# A nanobody on the surface of a Sporomusa protein

Let's begin with the surface our nanobody covers. The target is a probable TesA-like protease from Sporomusa, and the site takes in a helix, a loop leading into a short strand, and another helix near the end of the chain.

Here is the target: MSDEKKIVAIGDSITYGFPYLQCLSWVHLAGEELGLSIINKGVNGNTSSQMLERFDYDVIRQLPSHVIIMGGTNDACTRVEAEEVDNNIRYMAETALQYGITPIIGLPIPCNYPQDEYILGLYREDVREYALTNDLYVIDFYTAFLKYESKQPQVEFYADALHPNERGYKVMAGLVVKALQIFLKI

And here is the starting nanobody: QLQLVETGGGLVKPGGSLRLSCVVSGFTVGDEIMAWVRQAPGKELEWVSLIDSSGGPTYYEDSVRGRFTISTDNAKNTLYLQMSSLKPEDTAVYYCARYIDEGGIIMLARDPWGQGTQVTVSS

Folding the sequences together gives this model.
């Protein structure tokens, strides 16, 4: 009767919970609602390459059943080529599978810097194609955020051009709660 | 109850064509991401093609790109795979499958699985 649902969320500042403390991140909020251990491995400013560099220590050695991987926002800001981002995400996911860890691919929320968002969109298309064509679970934060914004155009979901406010983090948490209930059959 | 029924396979010479059909009941094909997967003898399942029927993109595995076309007919609730320029390495049992997309939560549905349809490309 073992319950071994230990989950790691690896990512950048939007996983960490910036500009707030981690207790306001979608990681913590979803974990609290589900009564699950979801370990926050968000690091402010990280690119997909920086996430990959720490993947063994922060994810593999935690021995989770699942890992939520969301990156690319900072790569877009520094103009990393889409192929490199796709390769980094692919390598993390394939490494997780190699160790019996189920990867869940998170597609980042919109960025409100138009040039960065264009590039981030190219990353999302490539990573989404990879995830779907490899039978991986996907959490599409991008589409969910656009939907909430269109339904409530007078409500602010961002604290700045990149980072959610408290309402934005609750939107992300709600999607993760629903996703994990489905993916984990709970 | 959900059902997927694949038909249209057969024996065909290299360079030939076939059109596979997947008749779906229990859900609307136009609301889903749909896929064709195949399993060659002694091999693992591999994806072939995928269509986001709600107006999204189509995707093809590299070895079939330009030769296969995935499509849907929502009036008949049917998924198709038009195969042309068939090669012996296309020999496999072909299955259709759906993905669940619930407000940004996307996964391959684990049931149902059809019996598949055999495609054999041989001289």
């Amino acid at each position: 009767m073992s319950d071994e649902k230990k989950i790691v969320a690896i990512g950048d500042s939007i996983t960490y919970g910036f500009p707030y403390l981690q207790c306001l991140s979608w990681v913590h909020l979803a974990g609290e609602e589900l009564g699950l251990s979801i370990i926050n491995k968000g690091v402010n400013g990280n690119t997909s390459s920086q996430m990959l560099e720490r993947f063994d220590y922060d994810v593999i050695r935690q021995l989770p059943s699942h890992v939520i991987i969301m990156g690319g926002t900072n790569d877009a800001c520094t103009r990393v080529e889409a192929e490199e981002v796709d390769n980094n995400i692919r390598y993390m996911a394939e490494t997780a599978l190699q160790y019996g860890i189920t990867p869940i691919i998170g597609l980042p929320i919109p960025c409100n810097y138009p040039q960065d968002e264009y590039i981030l969109g190219l990353y999302r298309e490539d990573v989404r194609e990879y995830a779907l064509t490899n039978d991986l679970y996907v959490i599409d934060f991008y589409t969910a955020f656009l939907k909430y914004e269109s339904k409530q155009p007078q409500v602010e979901f961002y604290a700045d051009a990149l980072h959610p406010n408290e309402r934005g983090y609750k939107v992300m948490a709600g999607l993760v709660v629903k996703a994990l209930q489905i993916f984990l059959k709970i | 109850q959900l059902q997927l029924v694949e038909t249209g396979g057969g024996l065909v010479k290299p360079g030939g064509s076939l059109r596979l059909s997947c008749v779906v009941s229990g859900f609307t094909v136009g609301d889903e991401i749909m896929a064709w997967v195949r399993q060659a003898p002694g091999k693992e399942l591999e994806w072939v093609s995928l269509i986001d029927s709600s107006g999204g993109p189509t995707y093809y595995e590299d070895s079939v790109r330009g030769r296969f076309t995935i499509s849907t007919d929502n009036a008949k609730n049917t998924l198709y795979l038009q195969m042309s320029s068939l090669k012996p390495e296309d020999t496999a049992v072909y299955y259709c499958a759906r993905y669940i997309d619930e407000g940004g939560i996307i996964m391959l549905a684990r049931d149902p699985w059809g019996q598949g349809t055999q495609v054999t490309v041989s001289s």

Every structure and binding change we discuss is computed rather than measured. Numbering is sequential along each chain, with no antibody scheme applied.

The nanobody's second binding loop, CDR2, meets the target helix carrying Arg128, Glu129, Leu132 and Thr133. Its third, CDR3, also reaches Leu132, then covers target Asp135 and Tyr137 in the loop, the strand from Val138 to Asp140, and the helix face from Leu175 to Phe183. Each candidate makes several swaps in the running best, which for now is the starting design.

## Candidate 1

We begin with V29R, D52N and G104D, and the prediction is impaired binding. Binder Asp52 forms a salt bridge with target Arg128, which neutral asparagine cannot keep. Binder Gly104 hydrogen-bonds, backbone to backbone, with target Asp140, so an aspartate there may bring crowding and repulsion. The binder's Val29 has no steady contact. With no reliable pose for the variant, these explanations are inferences.

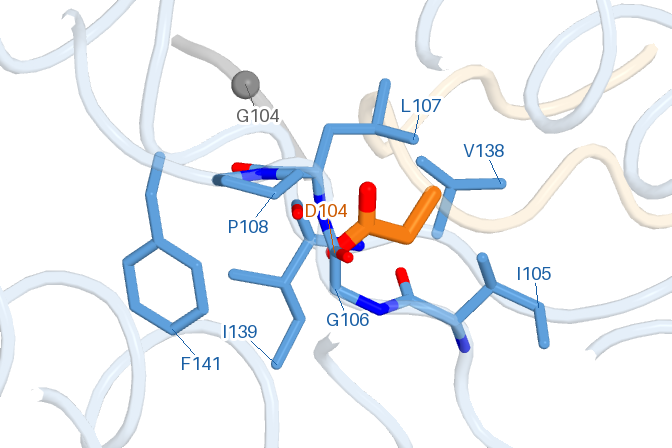
G104D is overlaid on the earlier pose near target Val138, Ile139 and Phe141, with old side chains gray, new ones orange and target residues blue in the close-ups. Each close-up shows one of several predicted models, with close polar atoms joined by dashes; some don't hold up in repeat predictions, and the text doesn't count them.

## Candidate 2

The predicted grip of the T58I and E102D variant loosens. Binder Thr58 has no lasting contact, and binder Glu102 only grazes target Ile182. The variant cannot be placed with confidence, and the contacts don't explain the loss.

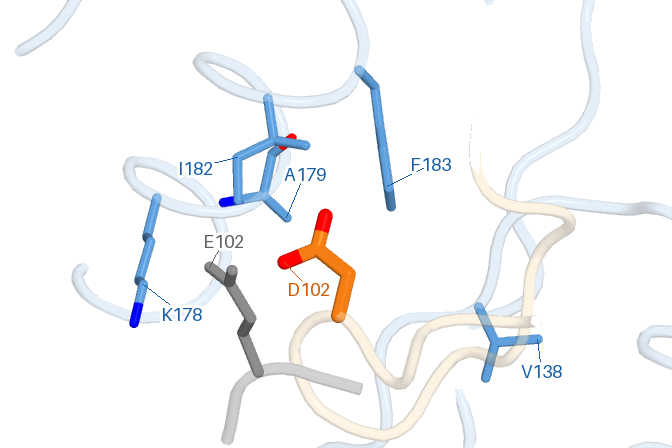
E102D is laid onto the earlier pose beside target Lys178, Ile182 and Phe183.

## Candidate 3

For I105T with R110N, the computed call on binding is unfavorable. Binder Ile105 nestles against target Leu175, Lys178, Ala179, Ile182 and Phe183, a largely oily patch that probably suits small, polar threonine less well. Binder Arg110 pairs with target Asp135 through a charge that asparagine lacks. Either loss could matter, though the new geometry is uncertain.

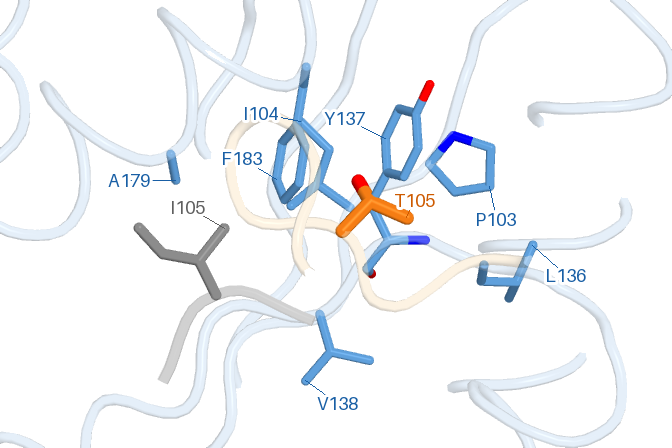
I105T is superimposed on the earlier pose near target Val138, Ala179 and Phe183.

## Candidate 4

With I33F, L50V and Y99I in place, predicted binding is weaker than for the running best. These binder positions gather around target Leu132: Ile33 brushes it, Leu50 rests against it, and Tyr99 both presses on it and hydrogen-bonds to its backbone. No clear pose emerges, but valine shortens the reach, isoleucine lacks tyrosine's hydroxyl, and phenylalanine may crowd its neighbours.

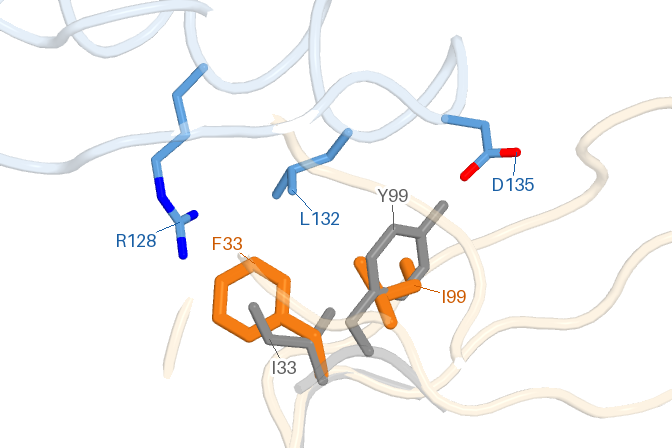
Y99I and I33F are overlaid on the earlier pose with target Arg128, Leu132 and Asp135.

## Candidate 5

Next come S53R and E102D, and the prediction is improved binding. Where binder Glu102 only grazes target Ile182, the shorter Asp102 forms a salt bridge with target Lys178. Binder Ser53 has no steady contact, while Arg53 sits near target Arg128, a meeting of like charges that would ordinarily hurt.

The bridge is a tempting explanation, but E102D also appears in candidate 2, so its companion swap evidently matters. We carry both swaps forward in the new running best.

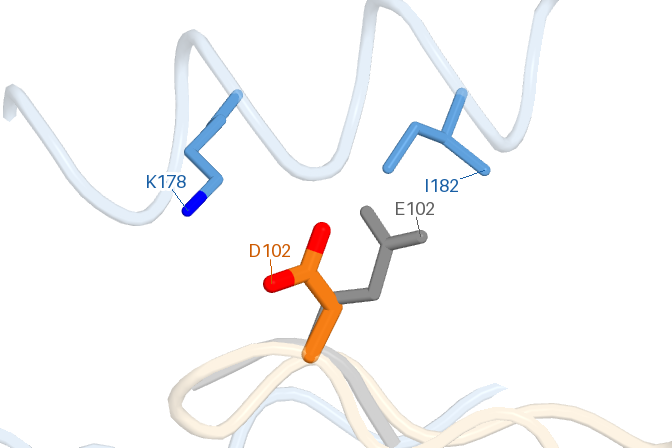
E102D is shown with target Lys178 and Ile182.

## Candidate 6

The modelled grip of the I33Y and L108Y variant loosens sharply. Binder Ile33 lightly touches target Arg128 and Leu132, and binder Leu108 lies against target Asp135. A bulky ring may fit poorly in either place, although we can't say reliably where the tyrosines settle.

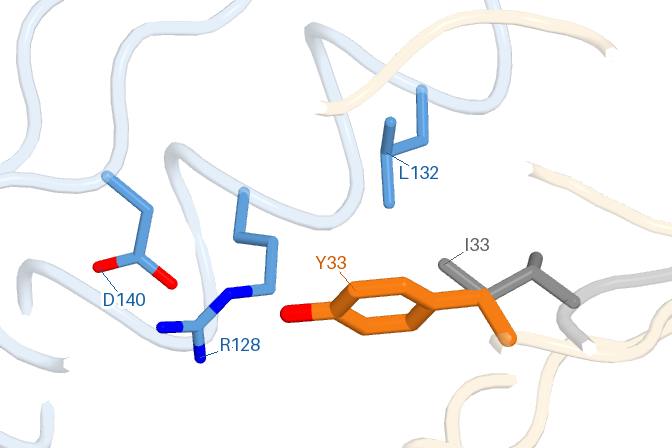
I33Y appears with target Arg128, Leu132 and Asp140.

## Candidate 7

For Y59F, Y99F and G104A, the computed call is strongly unfavorable. Binder Tyr59 leans on target Glu129, and binder Tyr99 hydrogen-bonds to the backbone of target Leu132. Phenylalanine keeps each ring but drops the hydroxyl, ruling out that bond. Alanine adds a methyl where binder Gly104 meets the backbone of target Asp140. The pose is unresolved, but even these conservative swaps could disturb a close fit.

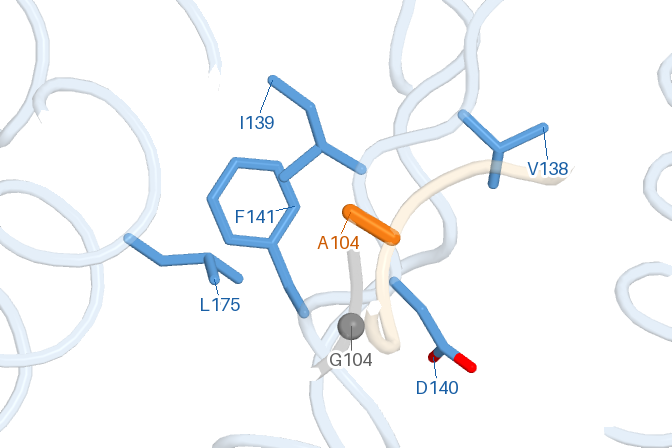
G104A is laid onto the earlier pose near target Ile139, Asp140 and Leu175.

## Candidate 8

With Y99R and I106L in place, binding is expected to be far weaker than for the running best. Flexible, charged arginine replaces the ring lying on target Leu132. Binder Ile106 packs against target Val138 and pairs with its backbone, and leucine, branching farther out, may support that strand-like shape less well. We have no dependable structure to settle it.

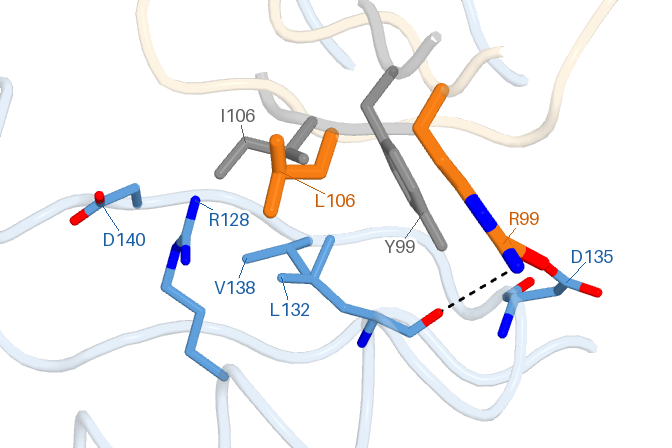
I106L and Y99R are shown with target Leu132, Asp135 and Val138.

## Candidate 9

Now take L50T, D102Y and L108A, where the prediction is greatly impaired binding. Threonine offers target Leu132 less oily surface than binder Leu50 does. Tyrosine cannot keep binder Asp102's salt bridge to target Lys178, and alanine removes most of the side chain lying against target Asp135. The new contacts are uncertain, and any of these changes could contribute.

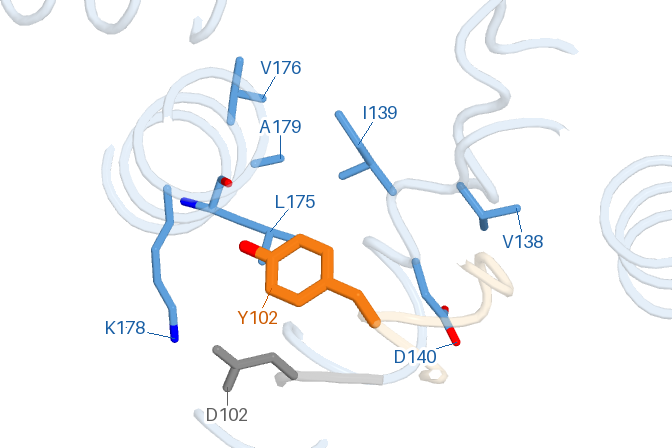
D102Y is superimposed on the earlier pose beside target Leu175, Lys178 and Ala179.

## Candidate 10

The predicted grip of the D52Y and Y99R variant loosens a great deal. It gives up the acid that pairs with target Arg128 and the tyrosine that holds target Leu132, and no trustworthy pose shows anything replacing them. Y99R again accompanies a large loss, which suggests the tyrosine matters without isolating it.

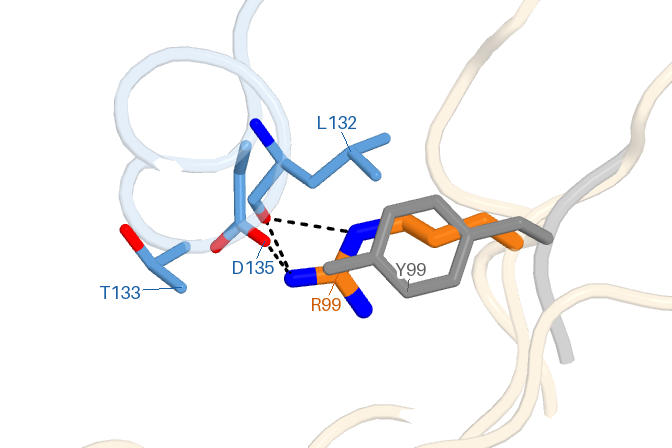
Y99R appears beside target Leu132, Thr133 and Asp135.

## Candidate 11

For D31N with L50T, the computed call is strongly unfavorable. Binder Asp31, in CDR1, has no steady contact, whereas binder Leu50 rests on target Leu132. Suspicion therefore falls on lost hydrophobic packing at position 50, though the variant's placement is in doubt.

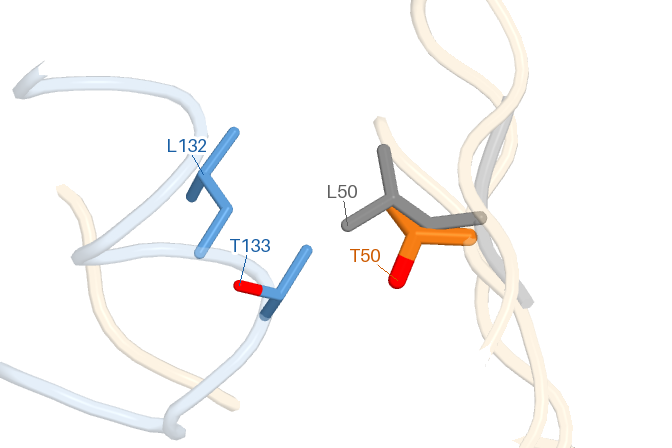
L50T is shown with target Leu132 and Thr133.

## Candidate 12

With L50T, P57T and D102E in place, predicted binding is much weaker than for the running best. Binder Pro57 makes no regular contact, though it may shape CDR2. Glutamate keeps binder Asp102's charge but may be too long for the bridge to target Lys178. There is no firm pose, but notice that the leucine against target Leu132 has once more become threonine.

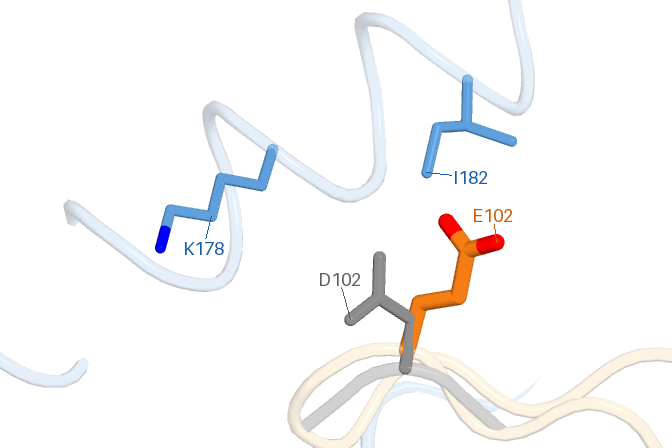
D102E is drawn with target Lys178 and Ile182.

## Candidate 13

We turn to D52G and I105A, and the prediction is severely impaired binding. Glycine removes the acid facing target Arg128, and alanine leaves only a methyl for the oily patch around target Ala179 and Phe183. No convincing arrangement emerges, plausibly because the binder gives up contacts on both helices at once.

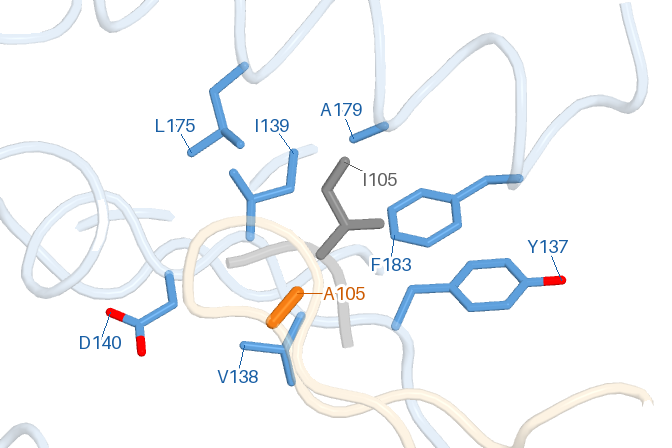
I105A is overlaid on the earlier pose near target Leu175, Ala179 and Phe183.

## Candidate 14

The predicted grip of the D31N, D102E and L108R variant tightens greatly. Binder Leu108 simply lies against target Asp135; Arg108 keeps that packing and adds a salt bridge, joining binder Arg110 at the same acid. Binder position 31 has no steady contact before or after, and the return to Glu102 gives up the bridge to target Lys178.

Arg108 is the likeliest source of the gain, though it is never tested alone. Since D31N and D102E are tolerated here, L50T also looks more suspect in candidates 11 and 12. All three swaps go into the new running best.

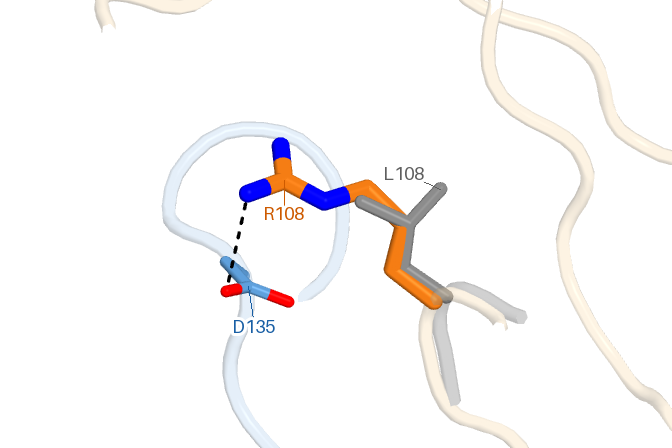
L108R is shown beside target Asp135.

## Candidate 15

For I33R, I105L and R110F, the computed call is strongly unfavorable. Binder Ile33 now packs against target Leu132, so arginine brings charge to a hydrophobic contact. Leucine changes the shape that binder Ile105 presents to the oily helix face, and phenylalanine cannot form binder Arg110's salt bridge with target Asp135. Lacking a secure pose, we can only list these as possible causes.

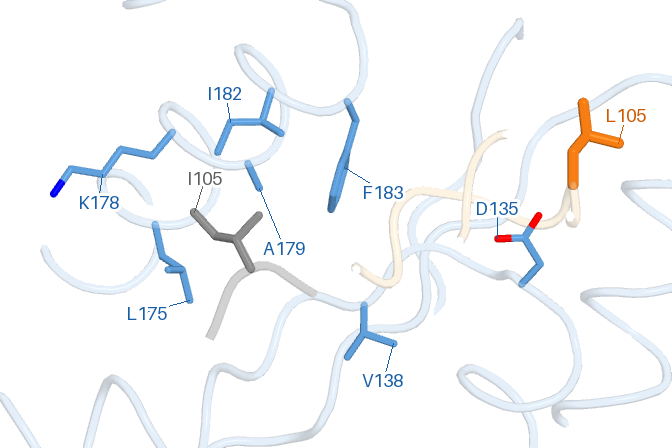
I105L is laid onto the earlier pose among target Leu175, Ala179, Ile182 and Phe183.

## Candidate 16

With G104I, I106R and M107W in place, modelled binding is far weaker than for the running best. Binder Gly104 and Ile106 pair with the backbones of target Asp140 and Val138, while binder Met107 lies against target Tyr137 and Phe183. Every replacement is larger, and together they may push CDR3 off the strand, although their positions remain uncertain.

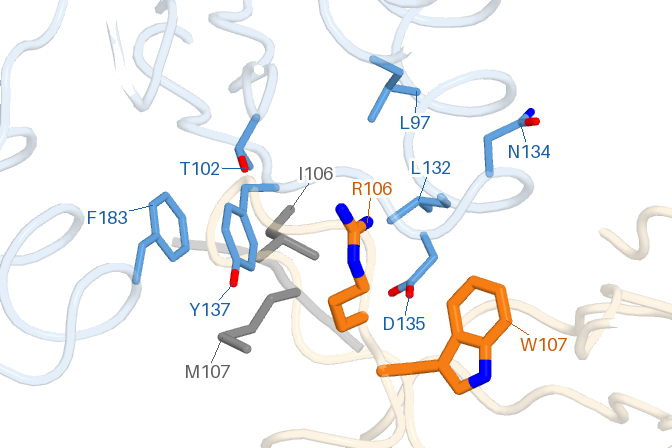
I106R and M107W are superimposed on the earlier pose near target Asp135, Tyr137 and Phe183.

## What this target wants

The best design overall is candidate 14, predicted to bind far better than the start, and its interface is modelled with confidence. It carries D31N, S53R and L108R, with position 102 back at its original glutamate.

Here is its sequence: QLQLVETGGGLVKPGGSLRLSCVVSGFTVGNEIMAWVRQAPGKELEWVSLIDRSGGPTYYEDSVRGRFTISTDNAKNTLYLQMSSLKPEDTAVYYCARYIDEGGIIMRARDPWGQGTQVTVSS

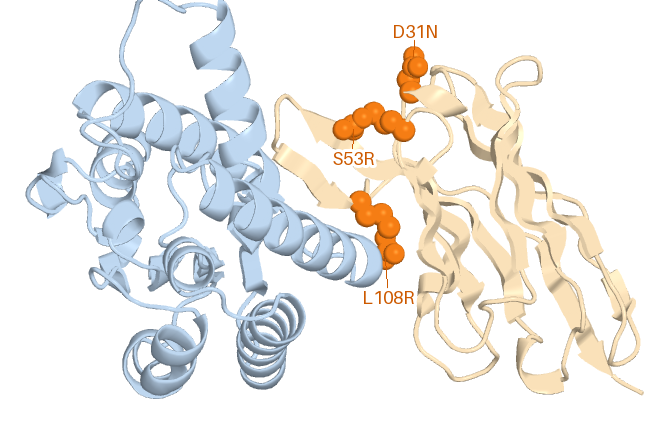
The whole final complex shows the target in pale blue and the binder in pale orange, with the side chains changed by D31N, S53R and L108R as orange spheres.

Because the swaps come in groups, our lessons about single positions are inferences. The predictions favor a CDR3 that pairs with the target's strand through small Gly104 and branched Ile106. Beside them, binder Ile105 covers the oily helix face, and flexible Met107 meets target Tyr137 and Phe183.

Around target Leu132, they favor the binder's hydrophobic Ile33 and Leu50, and Tyr99 with both ring and hydroxyl. The binder's aromatic Trp47 and Tyr59 extend that cover to target Thr133 and Glu129.

For charge, they favor an acid at binder position 52 facing target Arg128, and arginines at binder positions 108 and 110 facing target Asp135. The bridge to target Lys178 appears dispensable, and the contacts show no clear benefit from binder Asn31 or Arg53.

The predictions steer us away from adding bulk along the strand, shrinking the hydrophobic side chains or making them polar, and removing the charges that answer target Arg128 and Asp135.